# Nanobody variants against a Comamonadaceae excisionase

Target, excisionase from Comamonadaceae: MKHTVTPKASTGTTVQPSIEPEWVLAAKYHELTGVTPTAVHQRRKEGKWLDGTHCAVINRRLYVNVRKADEWIRNQISQRQRAF

Starting nanobody (VHH), numbered sequentially along the chain: EVQLVESGGGLVQPGGSLTLSCAASGFTFSHNMMAWYRQAPGKKRELVAGIFTKGRTFYMDSVKGRFTISRDNAKNSVYLQMNSLRAEDTAVYYCARHDPDDPSGSIEVDSWGQGTLVTVSS

The predicted pose of the binder on its target:
Amino acid sequence: MKHTVTPKASTGTTVQPSIEPEWVLAAKYHELTGVTPTAVHQRRKEGKWLDGTHCAVINRRLYVNVRKADEWIRNQISQRQRAF
Amino acid sequence: EVQLVESGGGLVQPGGSLTLSCAASGFTFSHNMMAWYRQAPGKKRELVAGIFTKGRTFYMDSVKGRFTISRDNAKNSVYLQMNSLRAEDTAVYYCARHDPDDPSGSIEVDSWGQGTLVTVSS
């Protein structure tokens, strides 16, 4: 079920029947999301993203686990949002 | 002043479709991650779908394959196409923006819209 050319459906559609990469370089994560490597480093520094779960350093390069990053985003508002 | 104005909610039968729209103003739309949330009566507000500044999307499992989030940076708008609607999708739907590069490492909602009600009922 692999497919190297995305069918033209719409931006943000799930009609792409490919397996998304689980781990990507922070620079690739930036290309995909607009989240900068600086923001990734800050989340690691703050303990919000954990090595082995959301991110990892392998051969001196920073990687992001895309599925775990999405899960973290999903959790931020509904479960642990501080009142303001 | 920041404004997020949702529209497109209404009453629809199970299996039906709706398109929600959110018009944004007062911030640099193209620099913000946008998301749709929903809140059913008696429940906590939950993330439904998000779209990053570069167009990558993500969905909660219960809506994946049925809902599609999209954005139009030229119109400062974000959309939620909802298909195959079910009674469990009944909720007030909120547009939200996030700063994906917050210096604190947080990704909290910076702004909410007023919400638009979707009722799925026969």
């Amino acid at each position: 079920m692999k497919h190297t050319v995305t069918p033209k459906a719409s931006t943000g559609t799930t009609v792409q029947p490919s397996i998304e990469p689980e781990w990507v370089l922070a620079a690739k994560y930036h290309e995909l999301t607009g989240v900068t490597p600086t923001a990734v480093h800050q989340r690691r520094k703050e303990g919000k993203w954990l090595d082995g779960t959301h991110c990892a350093v392998i051969n001196r390069r920073l990687y992001v686990n895309v599925r775990k990053a999405d899960e973290w985003i999903r959790n931020q508002i509904s479960q642990r949002q501080r009142a303001f | 002043e920041v404004q997020l104005v949702e529209s497109g909610g209404g009453l629809v039968q199970p299996g039906g479709s709706l398109t929600l729209s959110c018009a944004a103003s007062g911030f640099t739309f193209s620099h913000n991650m946008m998301a749709w949330y929903r809140q059913a009566p008696g429940k906590k507000r939950e993330l439904v779908a998000g779209i990053f500044t570069k167009g990558r999307t993500f969905y909660m499992d219960s809506v994946k394959g049925r809902f599609t989030i999209s954005r139009d940076n030229a119109k400062n708008s974000v959309y939620l196409q909802m298909n195959s609607l079910r009674a469990e999708d009944t909720a007030v739907y909120y547009c939200a923006r996030h700063d994906p590069d917050d210096p604190s490492g947080s990704i909290e909602v910076d702004s909410w819209g007023q919400g638009t009600l979707v009722t799925v009922s026969s």

All structures and outcomes here come from a structural model and are plausible predictions that no experiment has checked.

## Trial 1

What does p.Arg56Leu, in the binder's CDR2, do to the starting design?

Prediction: It is predicted to destabilize the complex greatly. Binder Arg56 forms salt bridges with target Glu20 and Asp70 and rests against target Leu32 and Thr33. With leucine, the model finds no reliable pose, possibly because nothing pairs with those acids.

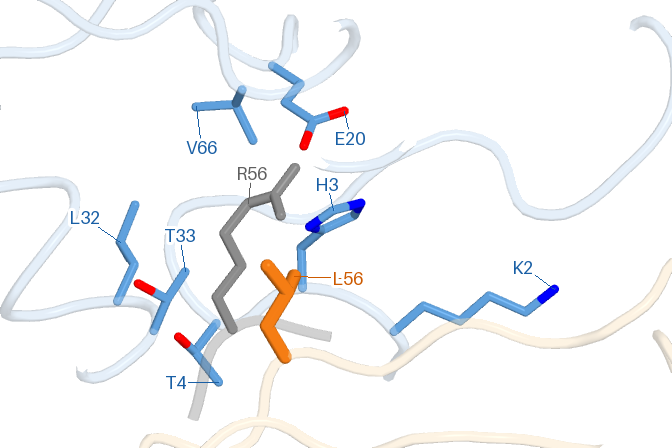
The p.Arg56Leu site, with the old side chain gray, the new one orange, and target residues, including Glu20, Leu32 and Thr33, blue. Each close-up shows one of several predicted models, with close polar atoms joined by dashes; some don't hold up in repeat predictions, and the text doesn't count them.

## Trial 2

How does a small polar residue at the same position, p.Arg56Thr, fare?

Prediction: Predicted binding is much weaker than for the start. The binder cannot be placed with confidence. Threonine can form hydrogen bonds, but probably lacks the reach and charge to replace arginine.

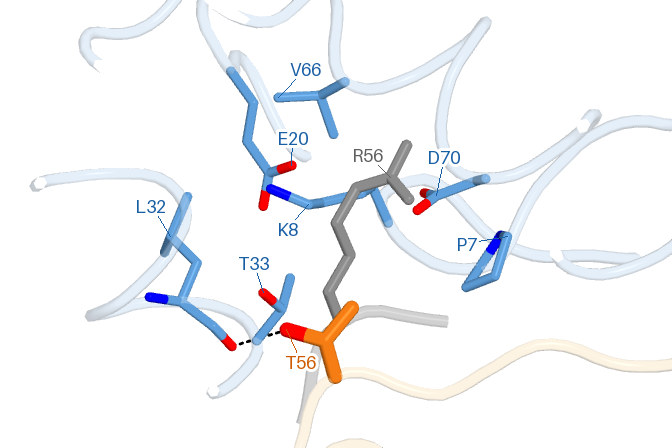
The p.Arg56Thr change with target Glu20, Thr33 and Asp70.

## Trial 3

What follows from p.Asp101Glu/p.Val109Ala, both in CDR3?

Prediction: The pair scores below the start. Binder Asp101 hydrogen-bonds to the side chain and backbone of target Thr36 and contacts target Ala39, while binder Val109 only grazes target Ile77. A longer acid may fit poorly at Thr36, but the new pose is uncertain and either change could be responsible.

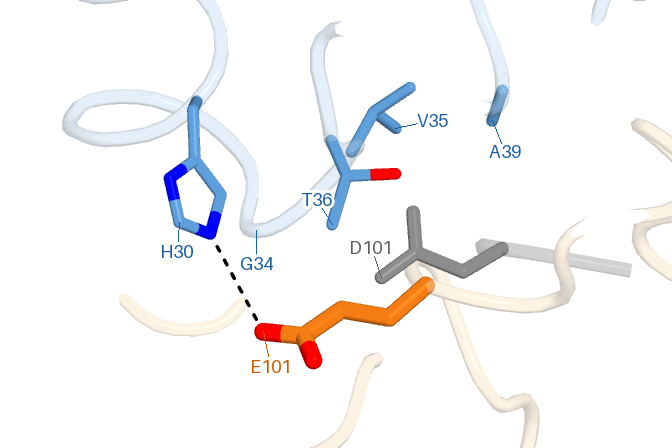
The p.Asp101Glu change with target Thr36 and Ala39.

## Trial 4

How does p.Phe52Asp/p.Pro100Val, spanning CDR2 and CDR3, compare with the start?

Prediction: It is strongly disfavored by the calculation. Binder Phe52 lies against target Thr33, Val35 and Ile73, and the backbone of binder Pro100 hydrogen-bonds to target Arg43. No dependable pose emerges for the variant. A charge on that largely nonpolar patch may be costly, as may losing proline.

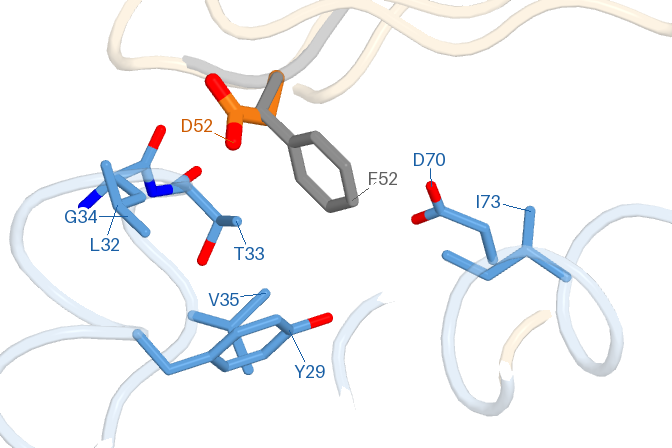
The p.Phe52Asp change, laid onto the earlier pose, with target Thr33, Val35 and Ile73.

## Trial 5

What happens with a large aromatic residue in CDR2, p.Arg56Trp?

Prediction: Predicted affinity decreases sharply from the start. Tryptophan cannot form salt bridges with target Glu20 and Asp70, and the binder's placement becomes uncertain. Aliphatic, polar and aromatic replacements all fare badly, which points to a need for arginine's charge.

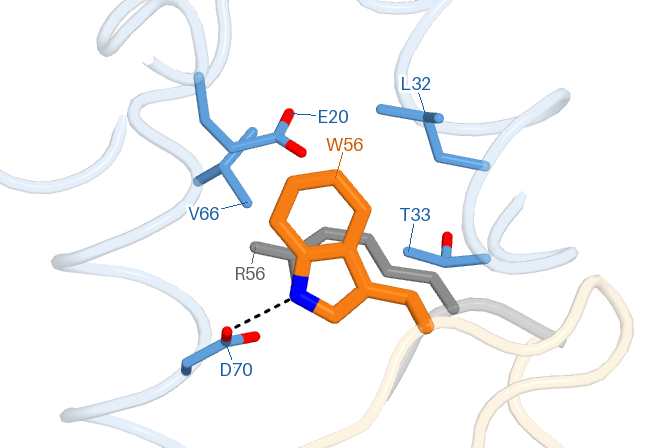
The p.Arg56Trp change with target Glu20, Leu32 and Asp70.

## Trial 6

What is the effect of p.Pro100Met, alone in CDR3?

Prediction: Predicted binding is weaker, so the start remains the running best. Proline's rigidity may hold the binder backbone in position for its hydrogen bond to target Arg43. Methionine gives no trustworthy pose in which to check this.

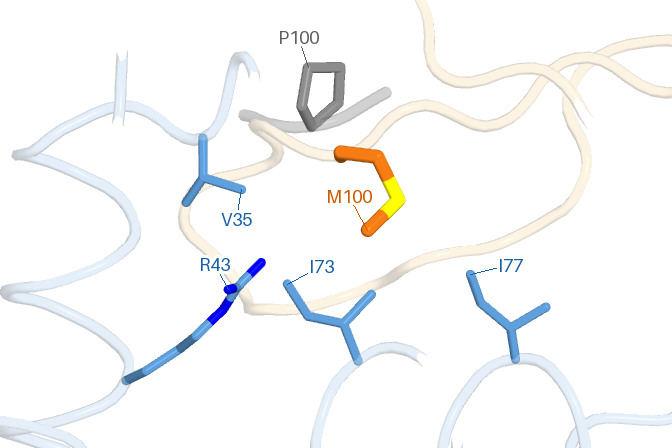
The p.Pro100Met change with target Val35 and Arg43.

## Trial 7

Where does p.Phe52Gln, an amide in place of a CDR2 ring, rank?

Prediction: It scores above the start and becomes the running best. Glutamine only brushes target Thr33, Val35 and Ile73, where phenylalanine packs, and binder Thr53 loses a backbone hydrogen bond with Thr33. However, binder Met33 now meets target Ile77, and binder Tyr37 hydrogen-bonds to that residue's backbone. Removing the ring may let the binder settle against this helix.

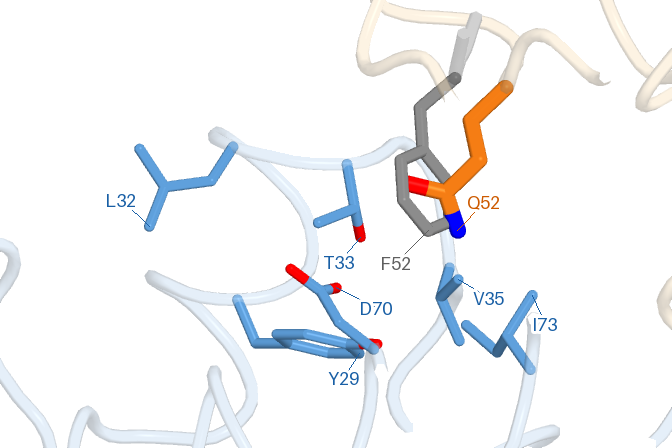
The p.Phe52Gln change with target Thr33, Val35 and Ile73.

## Trial 8

With binder Gln52 carried forward, what does p.Lys54Thr do in CDR2?

Prediction: Predicted affinity is about the same, and the change is not kept. Lysine lies along target Leu32, Thr33 and Gly34, whereas threonine hydrogen-bonds to target Asp70 in a shifted pose. Binder His31 takes over contact with Thr33 and Gly34, but binder Tyr37 loses its hydrogen bond. Gains and losses seem to cancel.

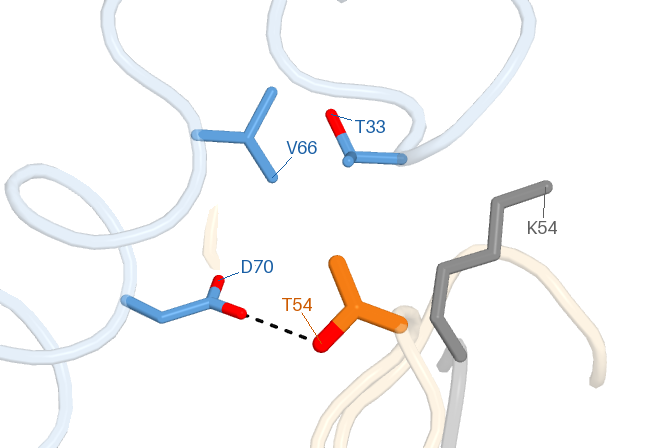
The p.Lys54Thr change with target Thr33 and Asp70, the old binder laid onto the new pose.

## Trial 9

How does the nonpolar p.Gln52Leu compare with the running best?

Prediction: It is predicted to stabilize the complex and is carried forward. Leucine packs against target Thr33, which glutamine only skims, and binder Lys54 gains a backbone-to-backbone hydrogen bond with the same residue. A medium-sized hydrophobic side chain appears to suit this helix end.

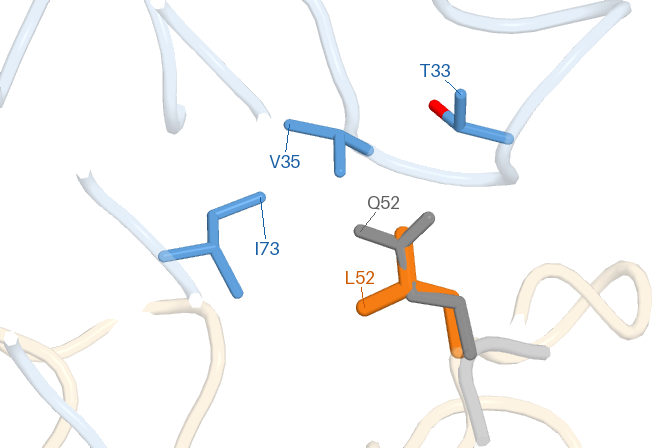
The p.Gln52Leu change with target Thr33, Val35 and Ile73.

## Trial 10

What comes of p.Phe58Trp/p.Ser106Glu, in CDR2 and CDR3?

Prediction: The pair scores far below the running best. Binder Phe58 sits against target Asp70, Ile73 and Arg74, while binder Ser106 lightly touches target Lys48, Trp72, Gln76 and Arg80. The larger ring may crowd the helix, but the variant has no reliable pose and neither change is tested alone.

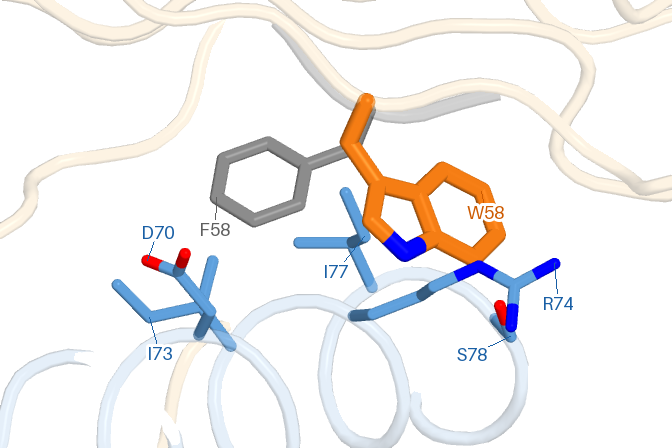
The p.Phe58Trp change, laid onto the earlier pose, with target Asp70, Ile73 and Arg74.

## Trial 11

How does p.Met33Val/p.Pro103Ser, in CDR1 and CDR3, fare?

Prediction: It scores about level with the running best and is not kept. In a shifted pose, binder Val33 retains methionine's contact with target Ile77 but not Ile73. Binder Ser103 packs against target Gln42, which proline hardly reaches, perhaps helping to offset the hydrogen bonds lost by binder Tyr37 and Lys54.

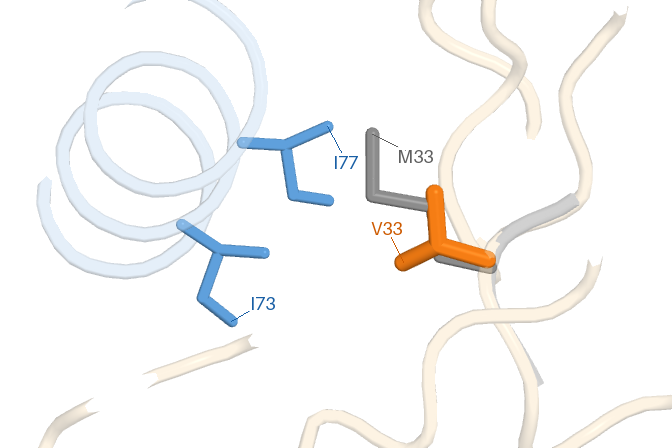
The p.Met33Val change with target Ile73 and Ile77, the old binder laid onto the new pose.

## Trial 12

What does p.His98Tyr/p.Ile107Leu do in CDR3?

Prediction: Predicted affinity increases, and both changes join the running best. Tyrosine keeps histidine's contact with target Ile77. Leucine gives up target Arg43, stays on Trp72 and Ile73, and adds Gln76 and Ile77, with a backbone hydrogen bond to Gln76. Elsewhere, the backbones of binder Arg45 and Pro103 gain hydrogen bonds to target Gln81 and Gln42, respectively, although binder Asp61 loses a salt bridge with target Arg74. The pair may fit the helix's hydrophobic face better, but neither change can be credited alone.

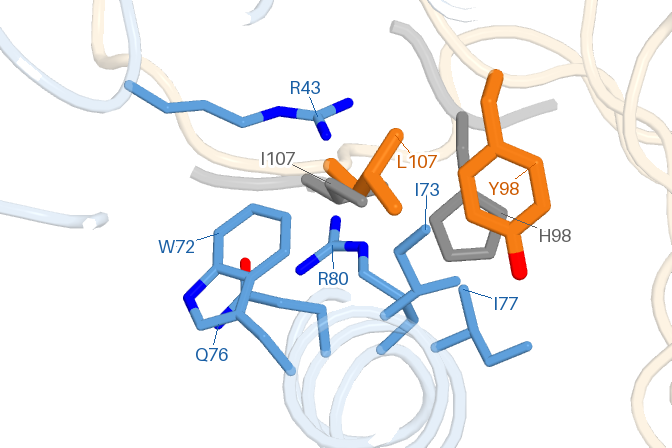
The p.His98Tyr/p.Ile107Leu changes with target Trp72, Ile73, Gln76 and Ile77.

## Trial 13

What is the effect of placing two threonines in CDR3, p.Tyr98Thr/p.Ser106Thr?

Prediction: Predicted binding is far weaker. Binder Thr98 has no stable contact to replace tyrosine's with target Ile77, while binder Thr106 leans on target Arg80, where serine makes only glancing contacts nearby. Binder Arg45 loses its bond to target Gln81. Losing the ring is a plausible cause, though it is not isolated.

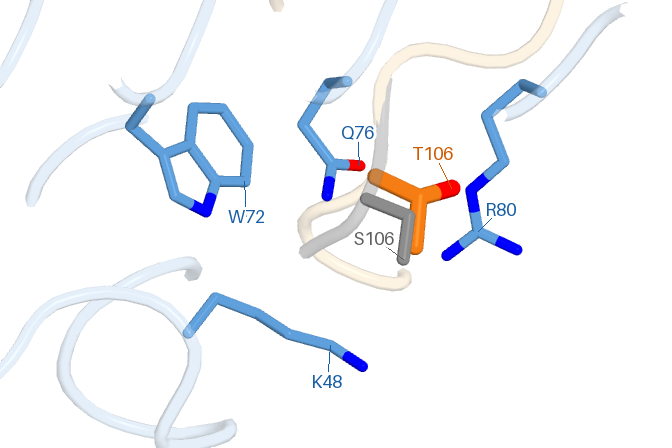
The p.Ser106Thr change with target Lys48, Gln76 and Arg80.

## Trial 14

How does p.Met33Ile, alone in CDR1, compare with the running best?

Prediction: The calculation strongly disfavors it. Methionine packs against target Ile77, whereas isoleucine merely grazes Ile73 and Ile77, and binder Lys54 loses its hold on target Thr33. Branching alone does not explain this, since valine is tolerated alongside p.Pro103Ser in an earlier design.

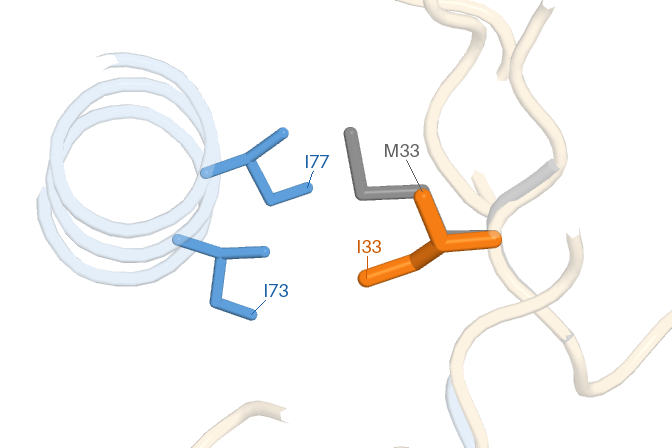
The p.Met33Ile change with target Ile73 and Ile77, the old binder laid onto the new pose.

## Trial 15

What follows from p.Arg56Val/p.Asp101Ser, in CDR2 and CDR3?

Prediction: A large decrease in predicted affinity follows. The pose shifts, and arginine's salt bridge with target Asp70 gives way to a faint contact. Binder position 101 barely meets target Thr36 before or after. The earlier Arg56 variants make the lost salt bridge the likelier cause.

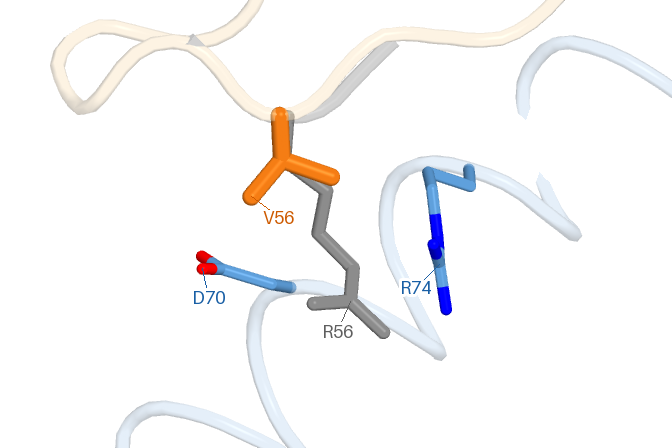
The p.Arg56Val change with target Asp70 and Arg74, the old binder laid onto the new pose.

## Trial 16

What does p.Lys54Thr do in a binder carrying Leu52, Tyr98 and Leu107?

Prediction: Here it is predicted to destabilize the complex. Threonine again hydrogen-bonds to target Asp70 in a shifted pose. This now costs the backbone hydrogen bonds from binder Lys54 to target Thr33 and from binder Arg45 to target Gln81, both gained since trial 8. That may be why a once neutral change is disfavored.

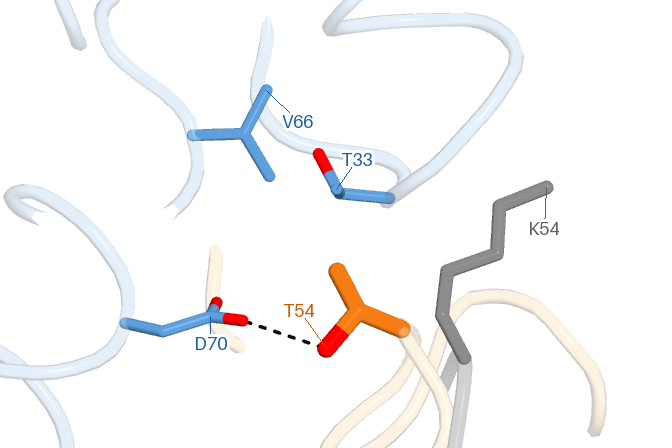
The p.Lys54Thr change with target Thr33, Val66 and Asp70, the old binder laid onto the new pose.

## Trial 17

Where does p.Met33Phe/p.Ser104Arg, in CDR1 and CDR3, rank?

Prediction: It scores far below the running best. Phenylalanine meets target Val35 instead of Ile77. Binder Arg104 makes a backbone hydrogen bond to target Lys48, which serine only brushes, but binder Arg45 and Glu108 lose their links to target Gln81 and Arg80, respectively. A looser grip on that helix may explain the result, and either change could cause it.

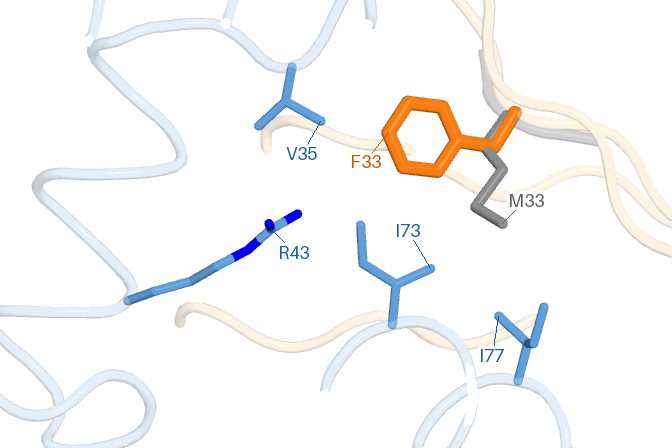
The p.Met33Phe change with target Val35 and Ile77.

## Trial 18

What happens with a small polar residue in CDR2, p.Leu52Ser?

Prediction: Predicted binding is much weaker. Serine trades leucine's packing against target Thr33 for a hydrogen bond to its backbone, while binder Lys54 and Arg45 lose their backbone hydrogen bonds. Serine is probably too small to fill the space.

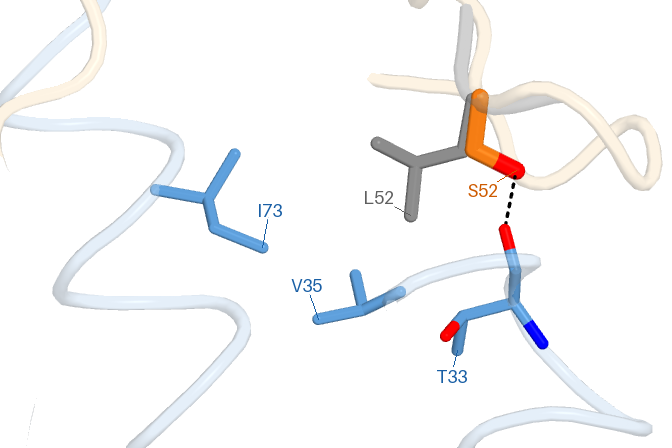
The p.Leu52Ser change with target Thr33, Val35 and Ile73.

## What this target wants from a binder

The overall best design comes from trial 12. It carries p.Phe52Leu/p.His98Tyr/p.Ile107Leu, scores far above the start and has a confidently modelled interface.

Its sequence: EVQLVESGGGLVQPGGSLTLSCAASGFTFSHNMMAWYRQAPGKKRELVAGILTKGRTFYMDSVKGRFTISRDNAKNSVYLQMNSLRAEDTAVYYCARYDPDDPSGSLEVDSWGQGTLVTVSS

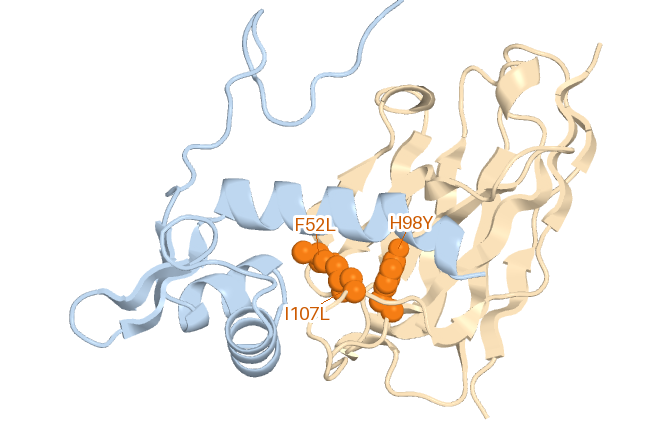
The whole final complex, with the target pale blue, the binder pale orange and the side chains that differ from the start as orange spheres.

The predictions favor hydrophobic and aromatic cover for the target helix around Ile73 and Ile77, supplied by binder Met33, Leu47, Phe58, Tyr98 and Leu107. Salt bridges flank this patch, from binder Arg56 to target Asp70 and from binder Glu108 to target Arg80. Binder framework residues Tyr37, Arg45 and Trp112 extend the interface to target Gln81 and Phe84.

Beside target Thr33, the calculation prefers a medium-sized, uncharged residue at binder position 52: leucine ranks above glutamine, and glutamine above phenylalanine. It also favors keeping binder Lys54 and Pro100.

The single changes it disfavors most are an uncharged residue at binder position 56, serine at 52 and isoleucine at 33. Aspartate at 52, tryptophan at 58, threonine at 98 and phenylalanine at 33 also look risky, though each is seen only alongside a second change.